A site made largely of loops poses a mixed chemical problem: its exposed backbone groups need hydrogen-bond partners to replace water, while the nonpolar side chains among them need cover. The target here, a TlpA family protein disulfide reductase from Actinomycetota, presents such a surface to a 79-residue minibinder. Every structure and binding outcome described below is computed, not measured.

Target sequence: MHRRAIAVTTLVGCLLAACSSGKASPFFIRLSGRMPAVSGTTLLGESFGSADYTGKIVVVNFWNYDCPPCRQEQPVLQADWASLRSKGVSFVGVMFVGGVPAWPGDQAAARAYLQQFGVTYPVLVDDHSSIARSFAIQGIPTTVIADGNGQLRFRVLGRVRSGQLEQLINELG

Starting binder: MPRIFSYEAVLPFLQFMREEGFLDDEFVTLASVYADAKADPERIDERFEEFAREYFGGRRRVAERAIRAYRRYMREVRR

In the starting model, the binder's N-terminal loop runs past target V100 and along the target's Q138–I140 backbone. Its first two helices and the loop between them cover target F27 and I29. Each round mutates the current lead, the best binder so far.

## Round 1: Q15→H

Binder Q15, in helix 1, hydrogen-bonds to the backbone of target S25. With histidine there, predicted affinity increases, and the variant becomes the current lead. H15 keeps the bond and also rests against target S25 and F27. The ring probably helps by adding contact surface while remaining a polar partner.

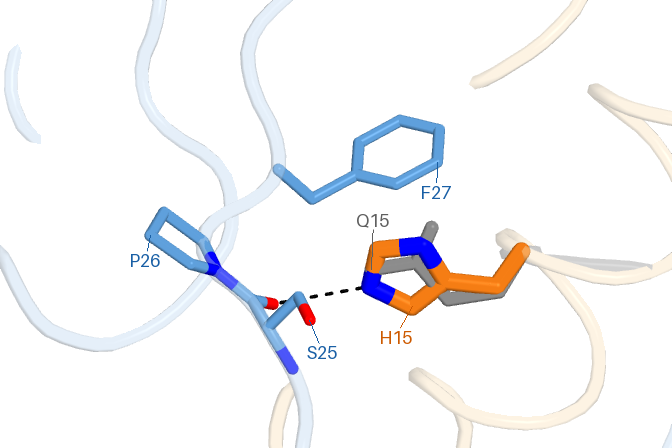
Q15→H near target S25, P26 and F27, with the old binder overlaid on the new pose (old side chain gray, new orange, target residues blue). Throughout, dashed lines are the polar contacts of just the one model drawn; the description keeps to bonds found in a majority of the models.

## Round 2: F5→Y

In the binder's N-terminal loop, F5 pairs its backbone with those of target Q138 and I140 and lies against Q138 and G139. Tyrosine is expected to reduce affinity, so F5 stays. Y5 makes the same contacts, which leaves the loss unexplained, although its hydroxyl may shed water without finding a partner.

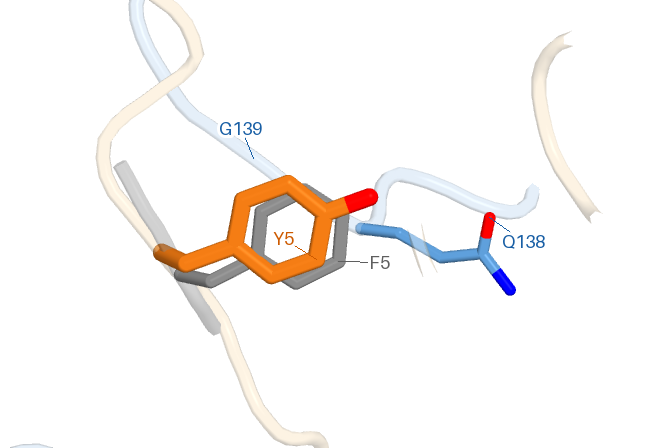
F5→Y beside target Q138 and G139.

## Round 3: F5→E and Y7→A

Binder F5 lies along the target's Q138–I140 segment, while Y7, in helix 1, touches target G139, I140, L157 and G158 and shares a backbone hydrogen bond with I140. The paired mutations are predicted to diminish binding sharply and are dropped. No reliable bound structure emerges. Removing both rings plausibly strips away much packing, but their effects cannot be separated here.

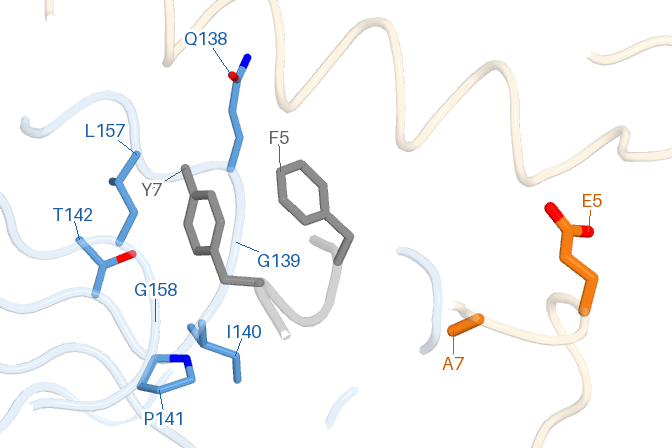
F5→E and Y7→A laid onto the earlier pose, near target Q138–T142, L157 and G158.

## Round 4: P2→I and I4→N

Binder P2 and I4 both form backbone hydrogen bonds with target V100. I4 also nestles among target F96, W103 and Q138–I140, its backbone bonding to W103. Predicted affinity decreases, and the current lead stands.

I2 reaches target F96, A132 and R133, but N4 holds no lasting contact. Binder F5 also loses its bond to target Q138, and Y7 its contact with target G158. A polar amide probably suits the aromatic patch poorly, though losing proline's rigidity may also matter.

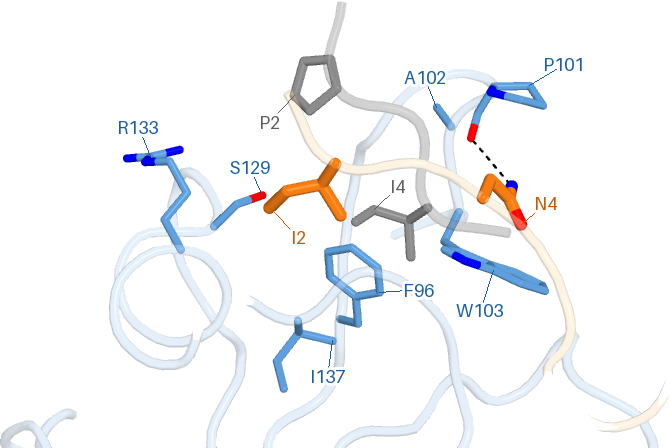
P2→I and I4→N among target F96, W103, S129, R133 and I137.

## Round 5: H15→Y

Binder H15 touches target S25 and F27 and bonds to the S25 backbone. Tyrosine is predicted to diminish binding, so histidine is retained. Y15 actually adds contact with target A24 and a hydrogen bond to the target's F27 backbone. These contacts do not explain the result, and they show that a busier interface need not be a better one.

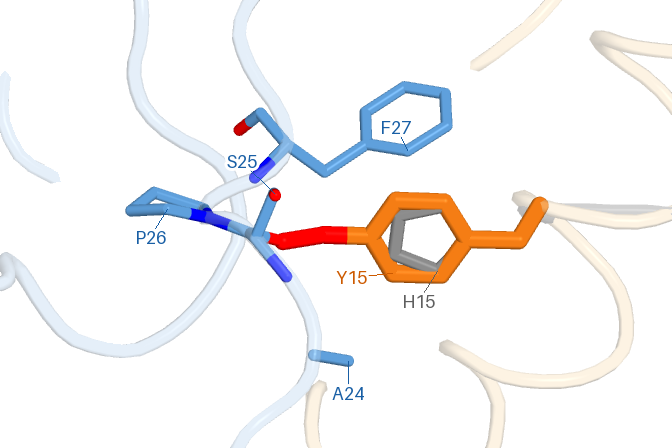
H15→Y beside target A24–F27, with the old binder overlaid on the new pose.

## Round 6: M1→I and E19→Q

Binder M1 only grazes target V100, and E19, in helix 1, has no persistent partner on the target. Together the mutations are expected to reduce affinity, and neither is kept. I1 settles against target G99 and V100, while Q19 stays out of contact. Nothing in these contacts accounts for the decline.

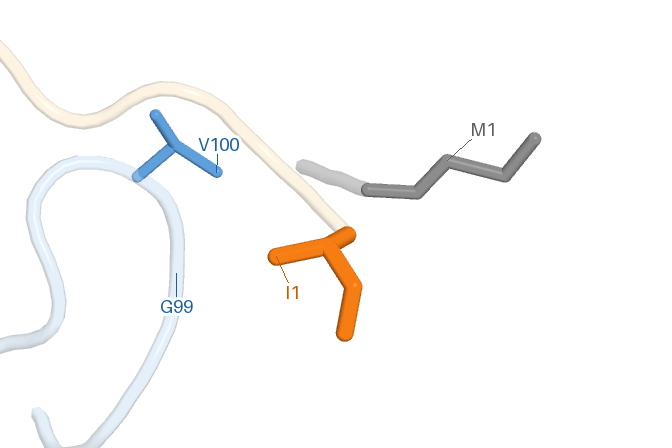
M1→I next to target G99 and V100.

## Round 7: F5→T

Threonine replaces the binder ring that covers target Q138 and G139, at a position whose backbone bonds to Q138 and I140. Predicted affinity decreases steeply, and the mutation is discarded. The variant cannot be placed on the target with confidence. A small polar side chain may shield the backbone pairing from water less well.

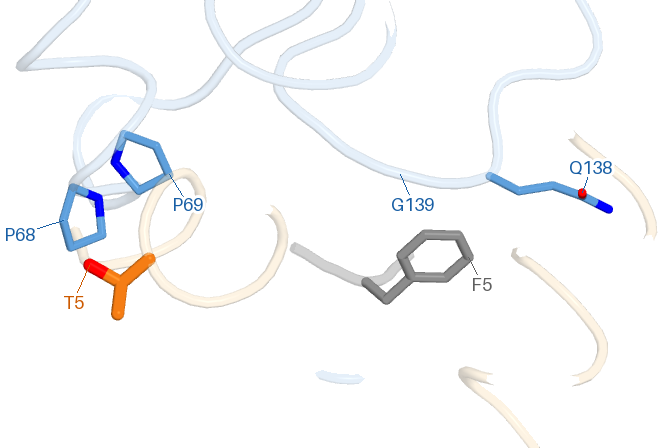
F5→T laid onto the earlier pose, with target P68, P69, Q138 and G139.

## Round 8: E19→R and E76→D

Neither binder E19 nor E76, in helix 4, makes sustained contact with the target. Predicted affinity is essentially unchanged, and the current lead is kept. R19 and D76 are equally uninvolved, which probably explains why even a charge reversal is tolerated.

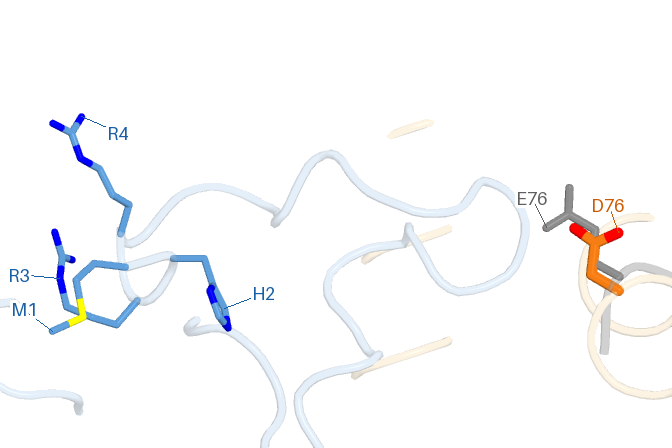
E76→D, drawn with target M1, H2, R3 and R4.

## Round 9: Y7→Q

Binder Y7 lies against target G139, I140, L157 and G158, with a backbone bond to I140. Glutamine is expected to reduce affinity and is not adopted. Q7 preserves those contacts and hydrogen-bonds to target Q138, while binder S32 loses its own bond to Q138. New packing appears elsewhere, including binder L11 on target L157, but a flexible amide probably fills this space less well than a ring.

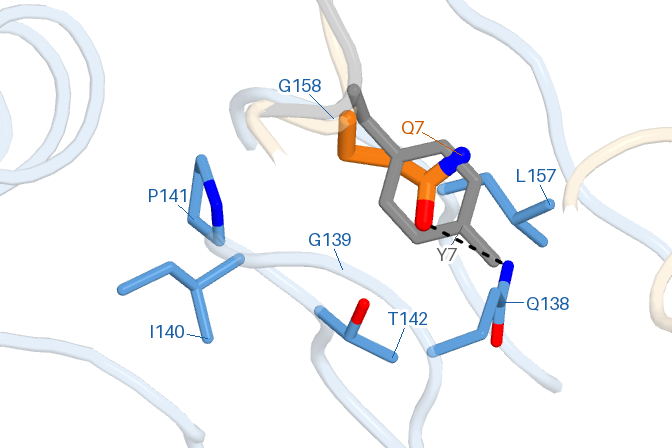
Y7→Q among target Q138–T142, L157 and G158.

## Round 10: F5→V and S6→N

Binder F5 covers target Q138 and G139, and its loop neighbor S6 just brushes target P69 and I140. This pair is predicted to boost binding, and both mutations join H15 in the current lead.

V5 keeps the backbone bonds to target Q138 and I140 and still touches Q138, while N6 remains as lightly engaged as serine. Binder I4 loses its bond to target W103 and its contact with I140, and Y7 leaves target G158, so the contacts offer no clear reason for the gain. Valine's preference for an extended backbone may support the pairing, but neither mutation can be credited alone.

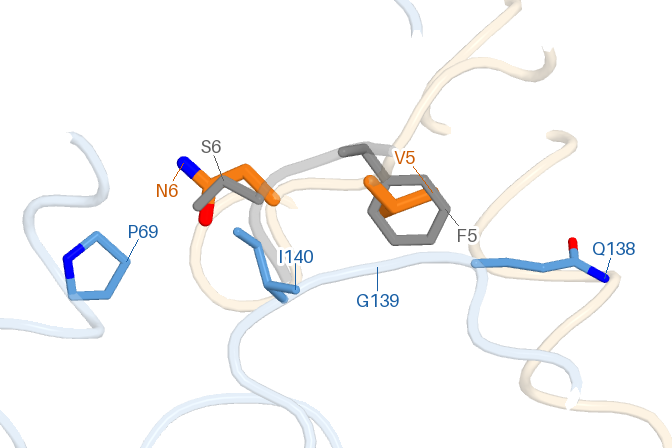
F5→V and S6→N near target P69 and Q138–I140.

## Round 11: F27→L

The binder's F27, in helix 2, rests on the target's own F27 and on I29. With leucine, predicted affinity decreases, so phenylalanine remains. L27 reaches target F27 but not I29, and binder Y7, L11 and V28 lose contact with target I140, A24 and Q138, respectively. Leucine appears too small to span this hydrophobic patch.

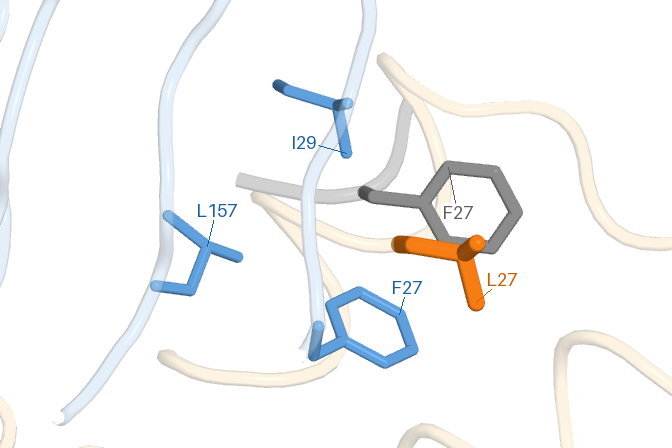
Binder F27→L beside target F27, I29 and L157.

## Round 12: V5→Y

Binder V5 touches target Q138 and pairs with the backbone of Q138 and I140. Tyrosine is predicted to diminish binding, and valine stays. Y5 reproduces those interactions, while contacts elsewhere rearrange: target I140, for example, meets binder I4 instead of Y7. As in round 2, the hydroxyl gains no bond to the target, suggesting that polarity earns nothing here.

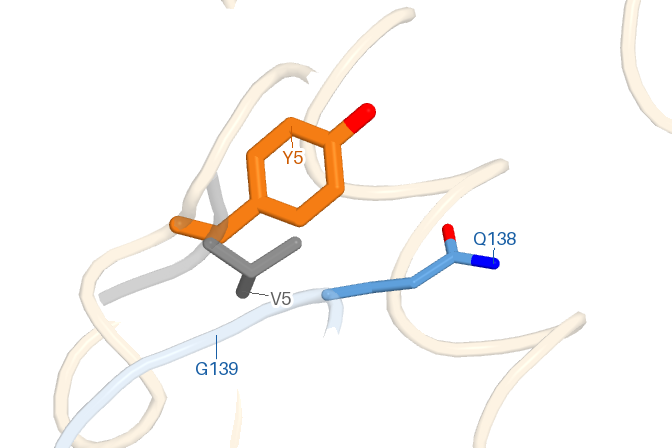
V5→Y beside target Q138 and G139.

## Round 13: Y7→S and D24→N

In the current lead, Y7 hydrogen-bonds to the backbone of target G139 and touches G139, I140 and L157. Binder D24, in the loop after helix 1, contacts target I29 and bonds to the R30 backbone. The double mutation is expected to reduce affinity greatly and is set aside. It yields no trustworthy bound arrangement. Loss of the tyrosine is a plausible cause, but neutralizing D24 could also weaken its hydrogen bond.

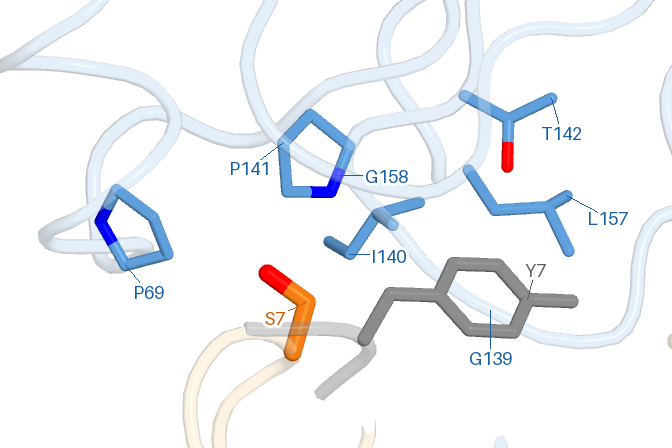
Y7→S laid onto the earlier pose, near target P69, G139–T142, L157 and G158.

## Round 14: N6→T

Binder N6 makes only glancing contact with target P69 and I140. On mutation to threonine, predicted affinity decreases sharply, so N6 is retained. T6 presses against target P69, and the binder shifts. Its I4 gives up target W103, Q138 and the backbone bond to V100, and meets N64 instead. A side chain branched close to the backbone may push the whole loop out of place.

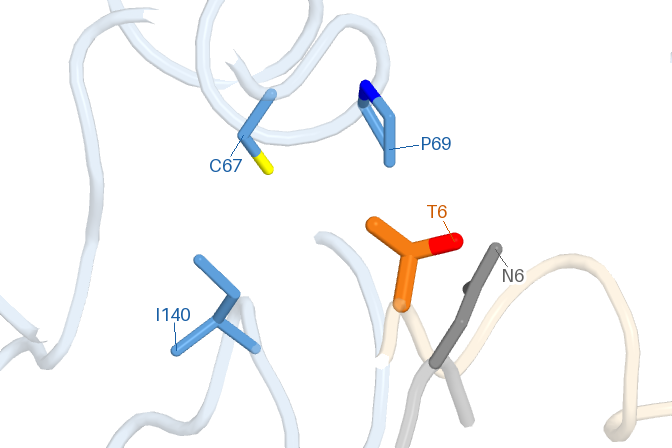
N6→T near target C67, P69 and I140.

## Round 15: Y7→K

Lysine takes the place of the binder ring that touches target G139, I140 and L157 and bonds to the G139 backbone. The mutation is predicted to diminish binding severely and is rejected. No dependable complex is modelled. The likely cost is putting a charge on a largely nonpolar surface while losing the ring's packing.

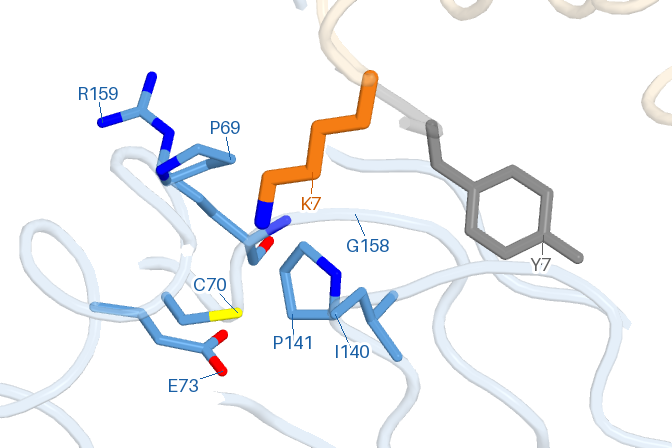
Y7→K laid onto the earlier pose, with target P69, E73, I140, G158 and R159.

## Round 16: E8→K

Binder E8, in helix 1, touches target P69 and R159, forming both a salt bridge with R159 and a hydrogen bond to its backbone. Lysine is expected to reduce affinity by a wide margin, and E8 stays. The variant's placement is uncertain, but the charge reversal probably turns attraction to the arginine into repulsion and removes a hydrogen-bond acceptor.

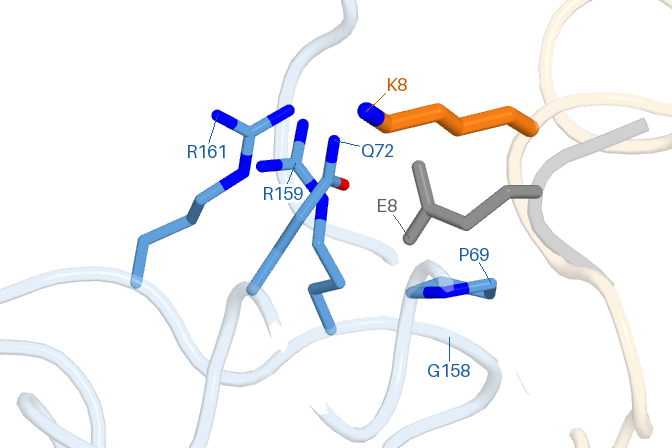
E8→K laid onto the earlier pose, near target P69, R159 and R161.

## Round 17: Y7→F

This mutation removes only the hydroxyl of binder Y7, the residue that bonds to the target's G139 backbone and contacts G139, I140 and L157. Predicted affinity decreases greatly, so tyrosine is kept. F7 still touches target G139 and L157 but lacks the hydrogen bond and the I140 contact. The position seems to need a neutral polar tip as well as bulk, which fits the milder loss with glutamine in an earlier lead.

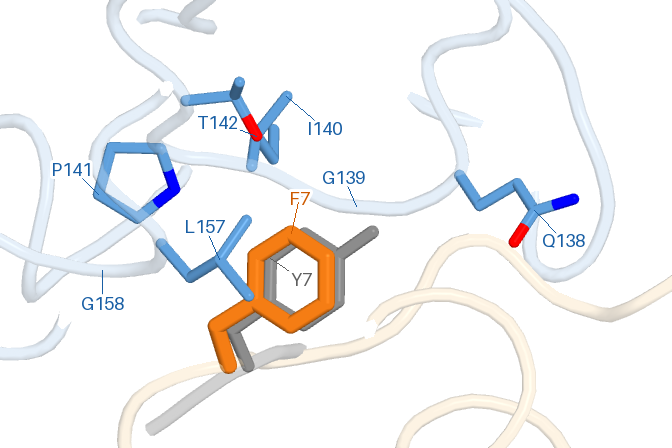
Y7→F among target Q138–T142, L157 and G158.

## Round 18: E76→R

Binder E76, in helix 4, has no regular contact with the target. Arginine leaves predicted affinity about where it is and is not carried forward. R76 also finds no partner, and although binder L11 slips away from target A24, the charge at this position appears to matter little.

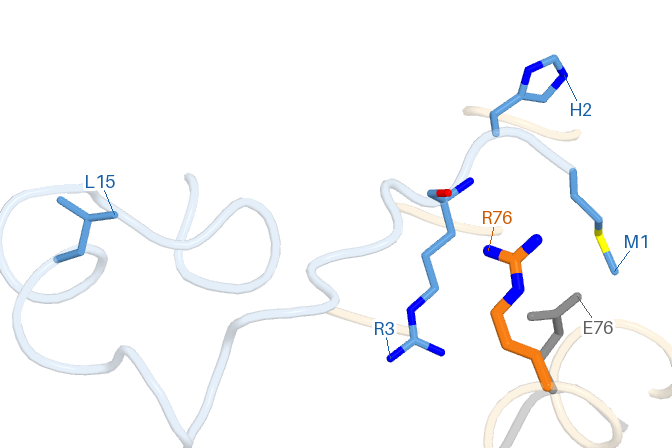
E76→R, drawn with target M1, H2, R3 and L15.

## What the target wants from a binder

The best design overall comes from round 10 and carries Q15→H, F5→V and S6→N. Together these mutations are expected to enhance affinity greatly over the start, and the interface is modelled with confidence.

Final binder: MPRIVNYEAVLPFLHFMREEGFLDDEFVTLASVYADAKADPERIDERFEEFAREYFGGRRRVAERAIRAYRRYMREVRR

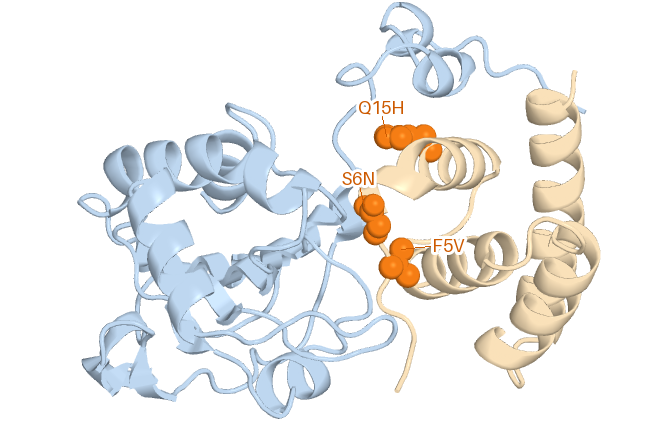
The whole final complex, with the target pale blue, the binder pale orange and the side chains that differ from the start as orange spheres.

The predictions favor an N-terminal binder loop that pairs backbone to backbone with target V100, Q138 and I140. Within it, they favor hydrophobic I4 against target F96 and W103, followed by the combination of compact, nonpolar V5 and N6. In helix 1, position 7 is best served by tyrosine, which offers both a ring and a hydroxyl, and position 8 by an acidic side chain facing target R159.

Around target F27 and I29, the preferred binder has histidine at position 15 and phenylalanine at position 27. Binder L11, L14, R18 and D24 complete this patch in the model, though none is tested alone.

The predictions disfavor tyrosine or threonine at binder position 5, threonine at 6, every tested replacement of Y7, lysine at 8, tyrosine at 15 and the smaller leucine at 27. Charge reversals at positions 19 and 76, which have no steady partner on the target, bring no predicted gain.